# Mutating a minibinder against a Bacillus helix-turn-helix protein

The target was a helix-turn-helix type 11 domain-containing protein from Bacillus.

Target sequence: MLSLRQEELLKRLMQAEQELTSEEIARVIGVTSRTIRTDMKALKVILEEHGAALHIKRGAGYTLSVEDYGAFRTFLKTSLRERNEKKEPSIPNQPEDRVAYLLKRLLLSEDYIKLEGLAEELFVSESTVKNDLKCQALVFIAWTFYIAPA

Starting minibinder: MSKLEEAKEKLENMKPKSEQEAKNQMMEIAEEYQEILEEDEEDVDDDDLMVFLQKLLHKAVETREEFRRNQ

Backbone model:
């Protein structure tokens, strides 16, 4: 099963007419380039099992090629159906969904929230919460001052 | 003085003259916070990190609203 971010990466790769760099995608999605590269490594393995290949040119970025259209089409139908059948889960199970939950909790709370409490709400370790929040201050500030049309 | 305490002072003492200056100063503070998270969990209290993060997020929204209200 693809994560929300991996699905977004795949959609962008399928729609792109040119190579996509990790920096371009990171800017659009609001995560670091390192995060995108990590996700691309995982996505590459998944795609190779399902009739596609992910290519990287150093300095130019990522491209997608489809080697078995039948297998790839079946994979897409399965992955998109699973996502569409799941509405917002009450407890997020993907890192990017957890980040959105955590930022909302921190922004809407007038009281300070302990790391242990957040970890308990999400059924994850405190280290997992800290990892989820890495670089999110930067992303949030960039969004707050740059993109918010009234 | 710890890196977290330095970041706290920078946030408390911010006096930006424009929205762009506020963004630049807050991005600098956020970069320092990210370095603290990446370095060593033993030297910094996790609850202090969460309190600071929450203050930083609230300050960003408040500061944007101040400049956009006063334009």
């Amino acid at each position: 099963m693809l994560s929300l971010r991996q699905e977004e990466l795949l959609k962008r790769l399928m729609q792109a007419e040119q190579e996509l760099t990790s920096e371009e995608i990171a800017r659009v999605i609001g995560v670091t380039s390192r995060t995108i590269r990590t996700d691309m490594k995982a996505l590459k393995v998944i795609l190779e099992e399902h009739g596609a290949a992910l290519h990287i040119k150093r300095g130019a970025g990522y491209t997608l090629s489809v080697e078995d259209y039948g297998a790839f089409r079946t994979f897409l139908k399965t992955s998109l159906r699973e996502r569409n059948e799941k509405k917002e889960p009450s407890i997020p199970n993907q890192p990017e969904d957890r980040v959105a939950y955590l930022l909302k909790r921190l922004l809407l709370s007038e009281d300070y929230i302990k790391l242990e409490g957040l970890a308990e709400e999400l059924f994850v370790s405190e280290s997992t919460v800290k990892n989820d929040l890495k670089c999110q201050a930067l992303v949030f500030i960039a969004w707050t001052f740059y993109i918010a049309p009234a | 003085m710890s890196k977290l305490e330095e970041a706290k002072e920078k946030l408390e003492n911010m006096k930006p003259k424009s929205e762009q200056e506020a963004k630049n100063q807050m991005m600098e503070i956020a970069e320092e916070y990210q370095e603290i998270l990446e370095e060593d969990e033993e030297d910094v209290d996790d609850d202090d990190l969460m309190v600071f993060l929450q203050k930083l997020l609230h300050k960003a929204v408040e500061t944007r609203e101040e400049f956009r209200r006063n334009q």

All structures and effects on binding described here were computed, not measured.

1. K23A, placed in the starting design, shifted predicted binding favorably. On the binder's second helix, Lys23 had rested against the target's Phe145, while alanine touched both Phe145 and Tyr146. A small nonpolar side chain probably let these rings nestle closer. This mutant became the incumbent.

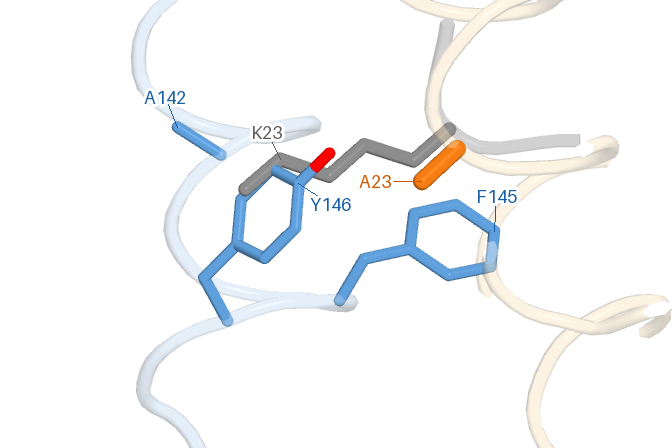
K23A beside the target's Ala142, Phe145 and Tyr146, with the old side chain gray, the new one orange and target residues blue. Each close-up shows one of several predicted models, with close polar atoms joined by dashes; the discussion ignores those that don't recur across predictions.

2. For D40T+D47I+L57Q, the predicted verdict was much weaker binding, and the mutant was dropped. No reliable complex emerged. In the incumbent, Asp40 formed a salt bridge with the target's Lys130, Asp47 hydrogen-bonded to the backbone of target Leu115, and Leu57 lay against target Leu106 and Phe140. Putting a polar amide in that greasy patch could be costly, but so could losing either aspartate.

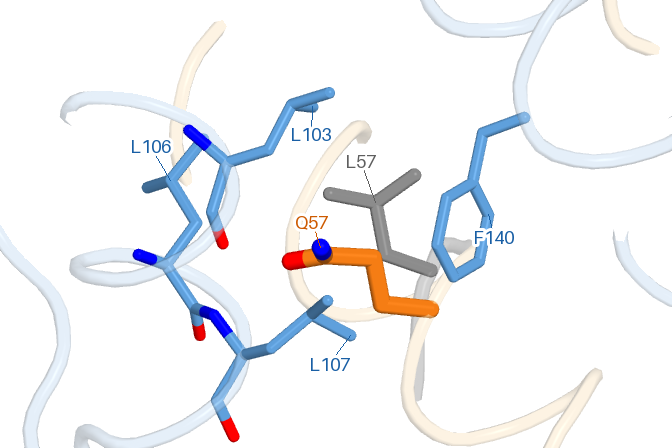
L57Q, laid onto the earlier pose, with the target's Leu103, Leu106, Leu107 and Phe140.

3. With K55L+R68K, computed binding decreased, so the incumbent stayed. Both mutations lay on the binder's third helix. Leu55 touched the target's Tyr112 just as lysine had. Lys68 gave up arginine's hydrogen bond to the backbone of target Ala148 and leaned on Ala150 instead, a trade that may explain the decline.

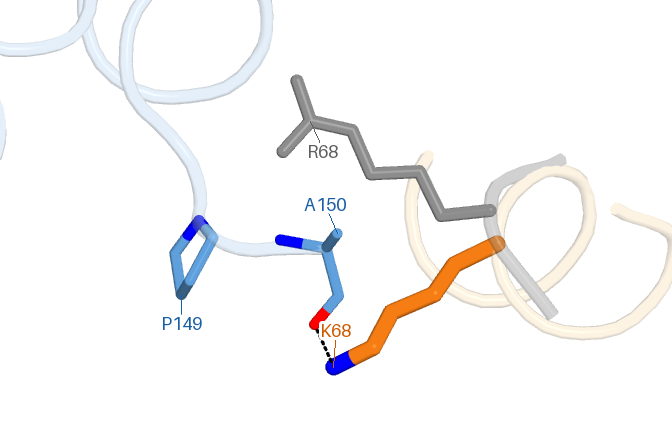
R68K near the target's Pro149 and Ala150, with the old binder laid onto the new pose.

4. The expected effect of D47W+L57W+R64N on affinity was severely detrimental. The mutant had no dependable placement on the target and was discarded. Tryptophan may have been too bulky for the space Leu57 filled. But the mutant also lacked Asp47 and Arg64, the latter of which had hydrogen-bonded to the target's backbone at Thr144 and Pro149, so no single cause stood out.

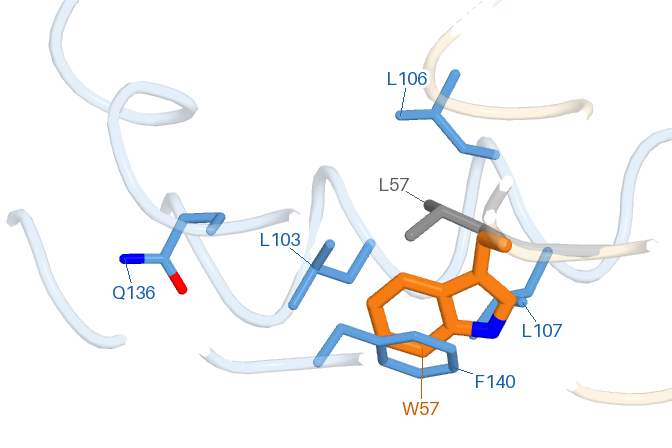
L57W, laid onto the earlier pose, with the target's Leu103, Leu106, Leu107, Gln136 and Phe140.

5. Y33F+D46S+K55Y was predicted to reduce binding and was not kept. Binder position 33 only grazed the target's Ala137 with either ring. Ser46 escaped aspartate's closeness to the target's like-charged Glu126 but forfeited its salt bridge with Lys130, and Tyr55 lost hold of target Tyr112. Those losses plausibly outweighed any relief from repulsion.

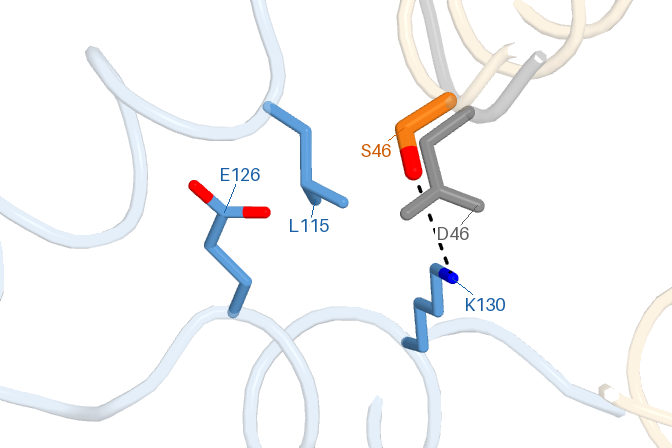
D46S with the target's Leu115, Glu126 and Lys130.

6. Q54N+K55Y, introduced into the incumbent, shifted modelled binding unfavorably and was set aside. The binder's Gln54 had hydrogen-bonded to the target's backbone at Leu106, Ser109 and Asp111. Asparagine has the same amide on a shorter stalk and apparently could not reach, retaining only a contact with target Tyr112. Tyr55 again found no lasting partner, so it may have shared the blame.

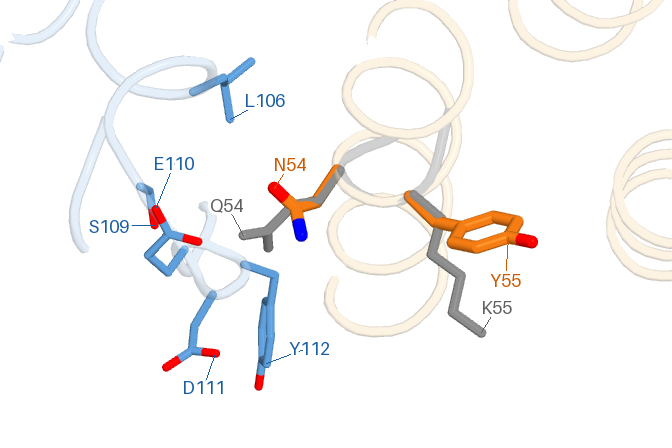
Q54N+K55Y by the target's Leu106, Ser109, Glu110, Asp111 and Tyr112, with the old binder laid onto the new pose.

7. The verdict on L37Y+L57M was improved predicted binding. The binder's Leu37 had scarcely reached the target's Lys134, whereas tyrosine lay against Lys130, Leu133 and Lys134 and hydrogen-bonded to the Lys130 backbone. Met57 kept leucine's contacts with target Leu106 and Phe140 and added Leu103 and Leu107, as might suit a flexible, nonpolar chain. Either mutation could have driven the gain, and both were carried forward.

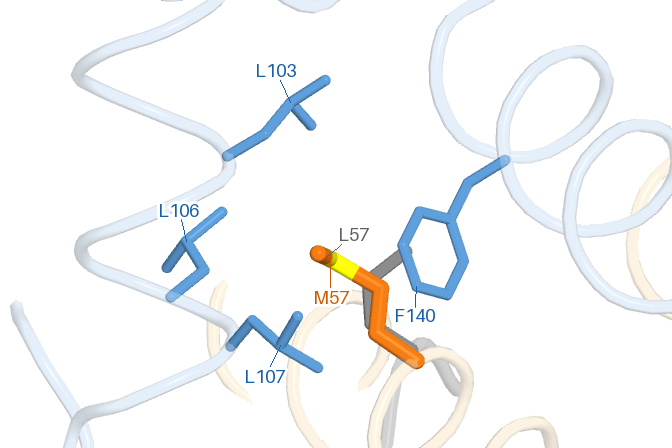
L57M among the target's Leu103, Leu106, Leu107 and Phe140.

8. Computed binding increased with A7L+N24D+M50V, which became the new incumbent. Position 7, on the binder's first helix, stayed clear of the target. Asp24 preserved asparagine's hydrogen bond to target Tyr146 and added one from its own backbone to target Arg73, whose positive charge may also favor an acidic neighbor. Val50 kept target Leu115 but lost methionine's reach to Leu106 and Leu133, so the contacts offered no reason to credit it.

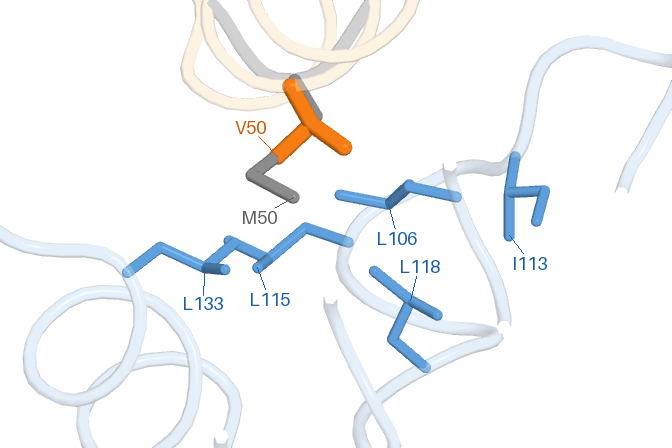
M50V with the target's Leu106, Ile113, Leu115, Leu118 and Leu133, the old binder laid onto the new pose.

9. L11F+M26F+Y37L had a detrimental effect on expected affinity and was rejected. Binder position 11 remained away from the interface, and Phe26 met the target's Ile141 and Phe145 as methionine had. The clearest change was at position 37, where leucine lost the hydrogen bond to target Lys130 and only brushed Leu133 and Lys134. That supported a role for Tyr37 without isolating it.

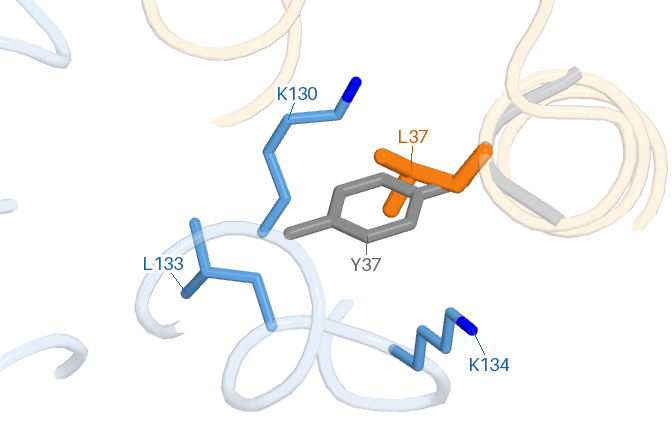
Y37L by the target's Lys130, Leu133 and Lys134, with the old binder laid onto the new pose.

10. E31A was predicted to do essentially nothing to binding, and the incumbent stood. The binder's Glu31 had touched the target's Tyr69 and formed a salt bridge with Arg73, while alanine merely skimmed Leu138. The bridge seemed dispensable, perhaps because water competes well for charged groups at an interface's edge.

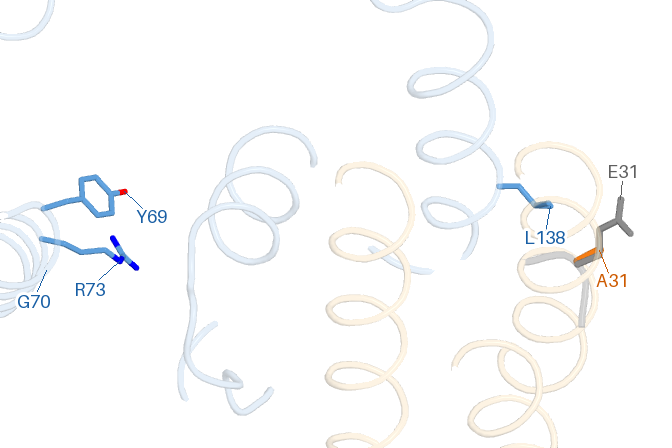
E31A with the target's Tyr69, Gly70, Arg73 and Leu138.

11. E35K+E38W+M57R, added to the incumbent, shifted predicted binding sharply for the worse. It yielded no trustworthy complex and was abandoned. The binder's Glu35 had touched the target's Tyr69, and Glu38 had hydrogen-bonded to it. Arg57 would have brought a charge into the leucine-rich patch that methionine filled, a likely penalty, though not one separable from replacing the glutamates.

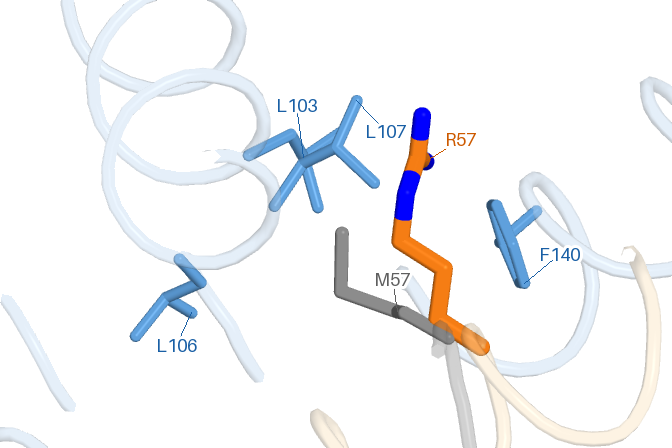
M57R with the target's Leu103, Leu106, Leu107 and Phe140.

12. For Q20D+A23L, the modelled verdict was worse binding, so neither mutation was retained. The shorter Asp20 lost glutamine's hydrogen bond to the target's Tyr146. Leu23 touched target Phe145 and Tyr146 as alanine had, but the binder's Ala60 slipped off Phe145. The missing bond, extra bulk at position 23, or both could have been responsible.

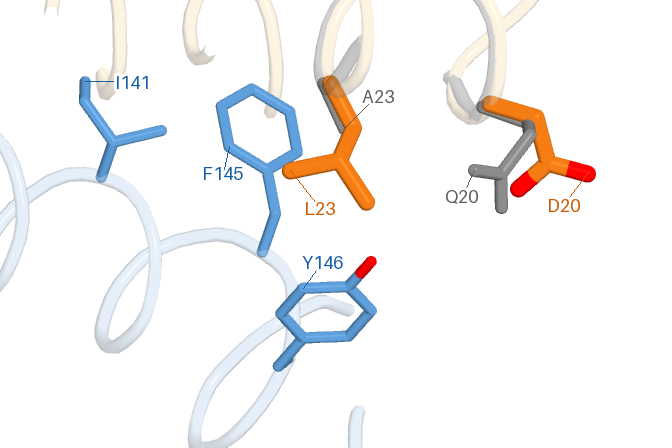
Q20D+A23L near the target's Ile141, Phe145 and Tyr146, with the old binder laid onto the new pose.

13. With Q34L+E35I, computed binding fell steeply, and the incumbent held. The binder's Gln34 had sat among the target's Tyr69, Cys135 and Leu138, hydrogen-bonding to the Cys135 backbone. Leucine touched only Lys134, and Ile35 let go of Tyr69. Nearby, the binder's Ala30 and Tyr33 lost contact with target Ala137, suggesting that this stretch of the second helix had been unseated.

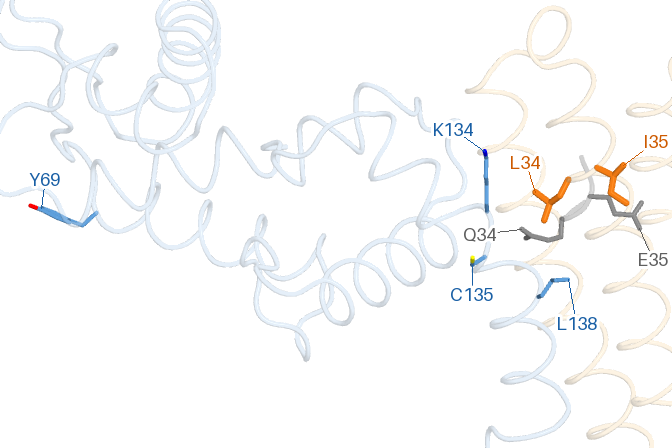
Q34L+E35I with the target's Tyr69, Lys134, Cys135 and Leu138.

14. No real effect on affinity was expected from M26L, and it was not adopted. Leucine covered the target's Ile141 and Phe145 as methionine had, so either nonpolar side chain seemed adequate here. The binder's Ala60 lost contact with Phe145 at no evident cost, making that loss a weak explanation for the Q20D+A23L result.

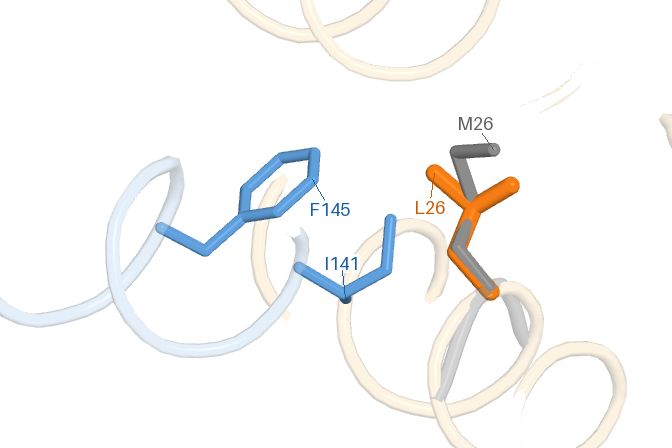
M26L against the target's Ile141 and Phe145.

15. The prediction for D40S+A60G was roughly unchanged binding, which left the incumbent in place. In the loop between the binder's second and third helices, Ser40 swapped a salt bridge with the target's Lys130 for a hydrogen bond to it. Gly60 only grazed target Ile141, Thr144 and Phe145. Neither the charge at position 40 nor the methyl group at 60 appeared essential.

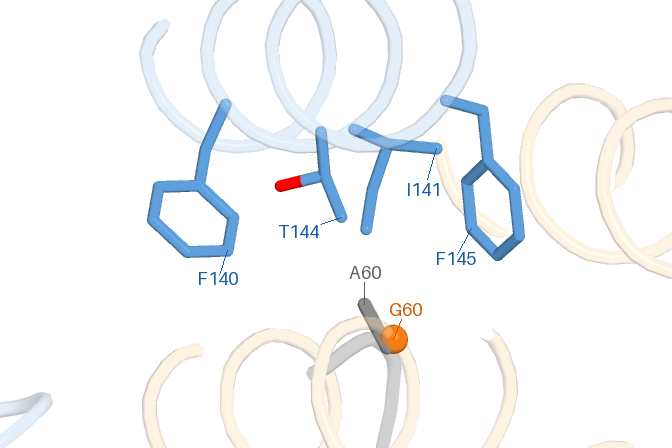
A60G with the target's Phe140, Ile141, Thr144 and Phe145.

16. V61R, placed in the incumbent, left predicted binding about where it was and was not carried forward. Arginine kept valine's contact with the target's Phe140 and also reached Leu107. Its hydrocarbon stem could presumably lie on these residues while its charged tip stayed in water, an option that binder position 57 may lack.

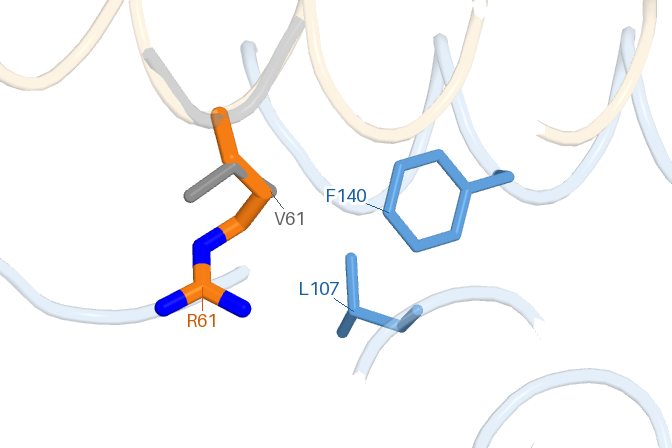
V61R with the target's Leu107 and Phe140.

The best design was the eighth mutant, carrying A7L+K23A+N24D+L37Y+M50V+L57M. It had a confidently modelled interface and was predicted to bind far better than the starting design.

Final sequence: MSKLEELKEKLENMKPKSEQEAADQMMEIAEEYQEIYEEDEEDVDDDDLVVFLQKLMHKAVETREEFRRNQ

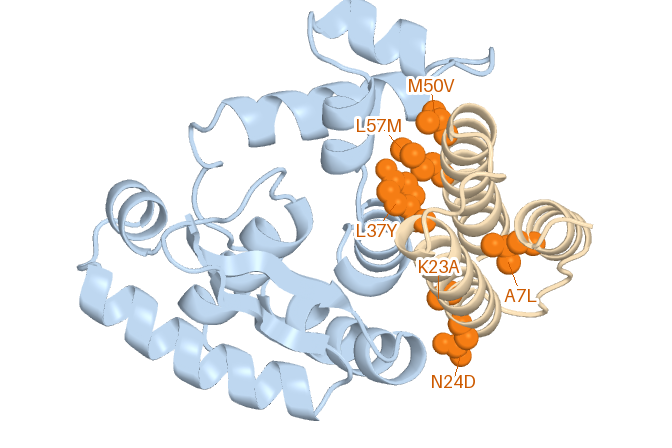
The whole final complex, with the target pale blue, the binder pale orange and side chains that differ from the start as orange spheres.

Against this target, the predictions favored nonpolar packing from the binder's second and third helices, supported by hydrogen bonds to the target's backbone. Methionine at binder position 57 suited the patch formed by the target's Leu103, Leu106, Leu107 and Phe140. Near target Ile141, Phe145 and Tyr146, they favored a small alanine at binder position 23, the only gain traced to a single mutation, and accepted methionine or leucine at 26.

The favored polar residues on the binder were those able to reach a partner on the target: Gln54 to the backbone from Leu106 to Ile113, Gln34 and Tyr37 to the backbone at Cys135 and Lys130 respectively, Arg64 to that of Thr144, Gln20 and Asp24 to Tyr146, and Asp46 to the charge of Lys130. Binder positions 31, 40, 60 and 61 tolerated the replacements tried.

The predictions argued against glutamine, arginine or tryptophan at binder position 57, nonpolar replacements for Gln34 and Glu35 or for Asp47, shortening Gln54, and replacing Lys55. Each of those warnings rests on mutants with several changes, so the individual costs remain uncertain.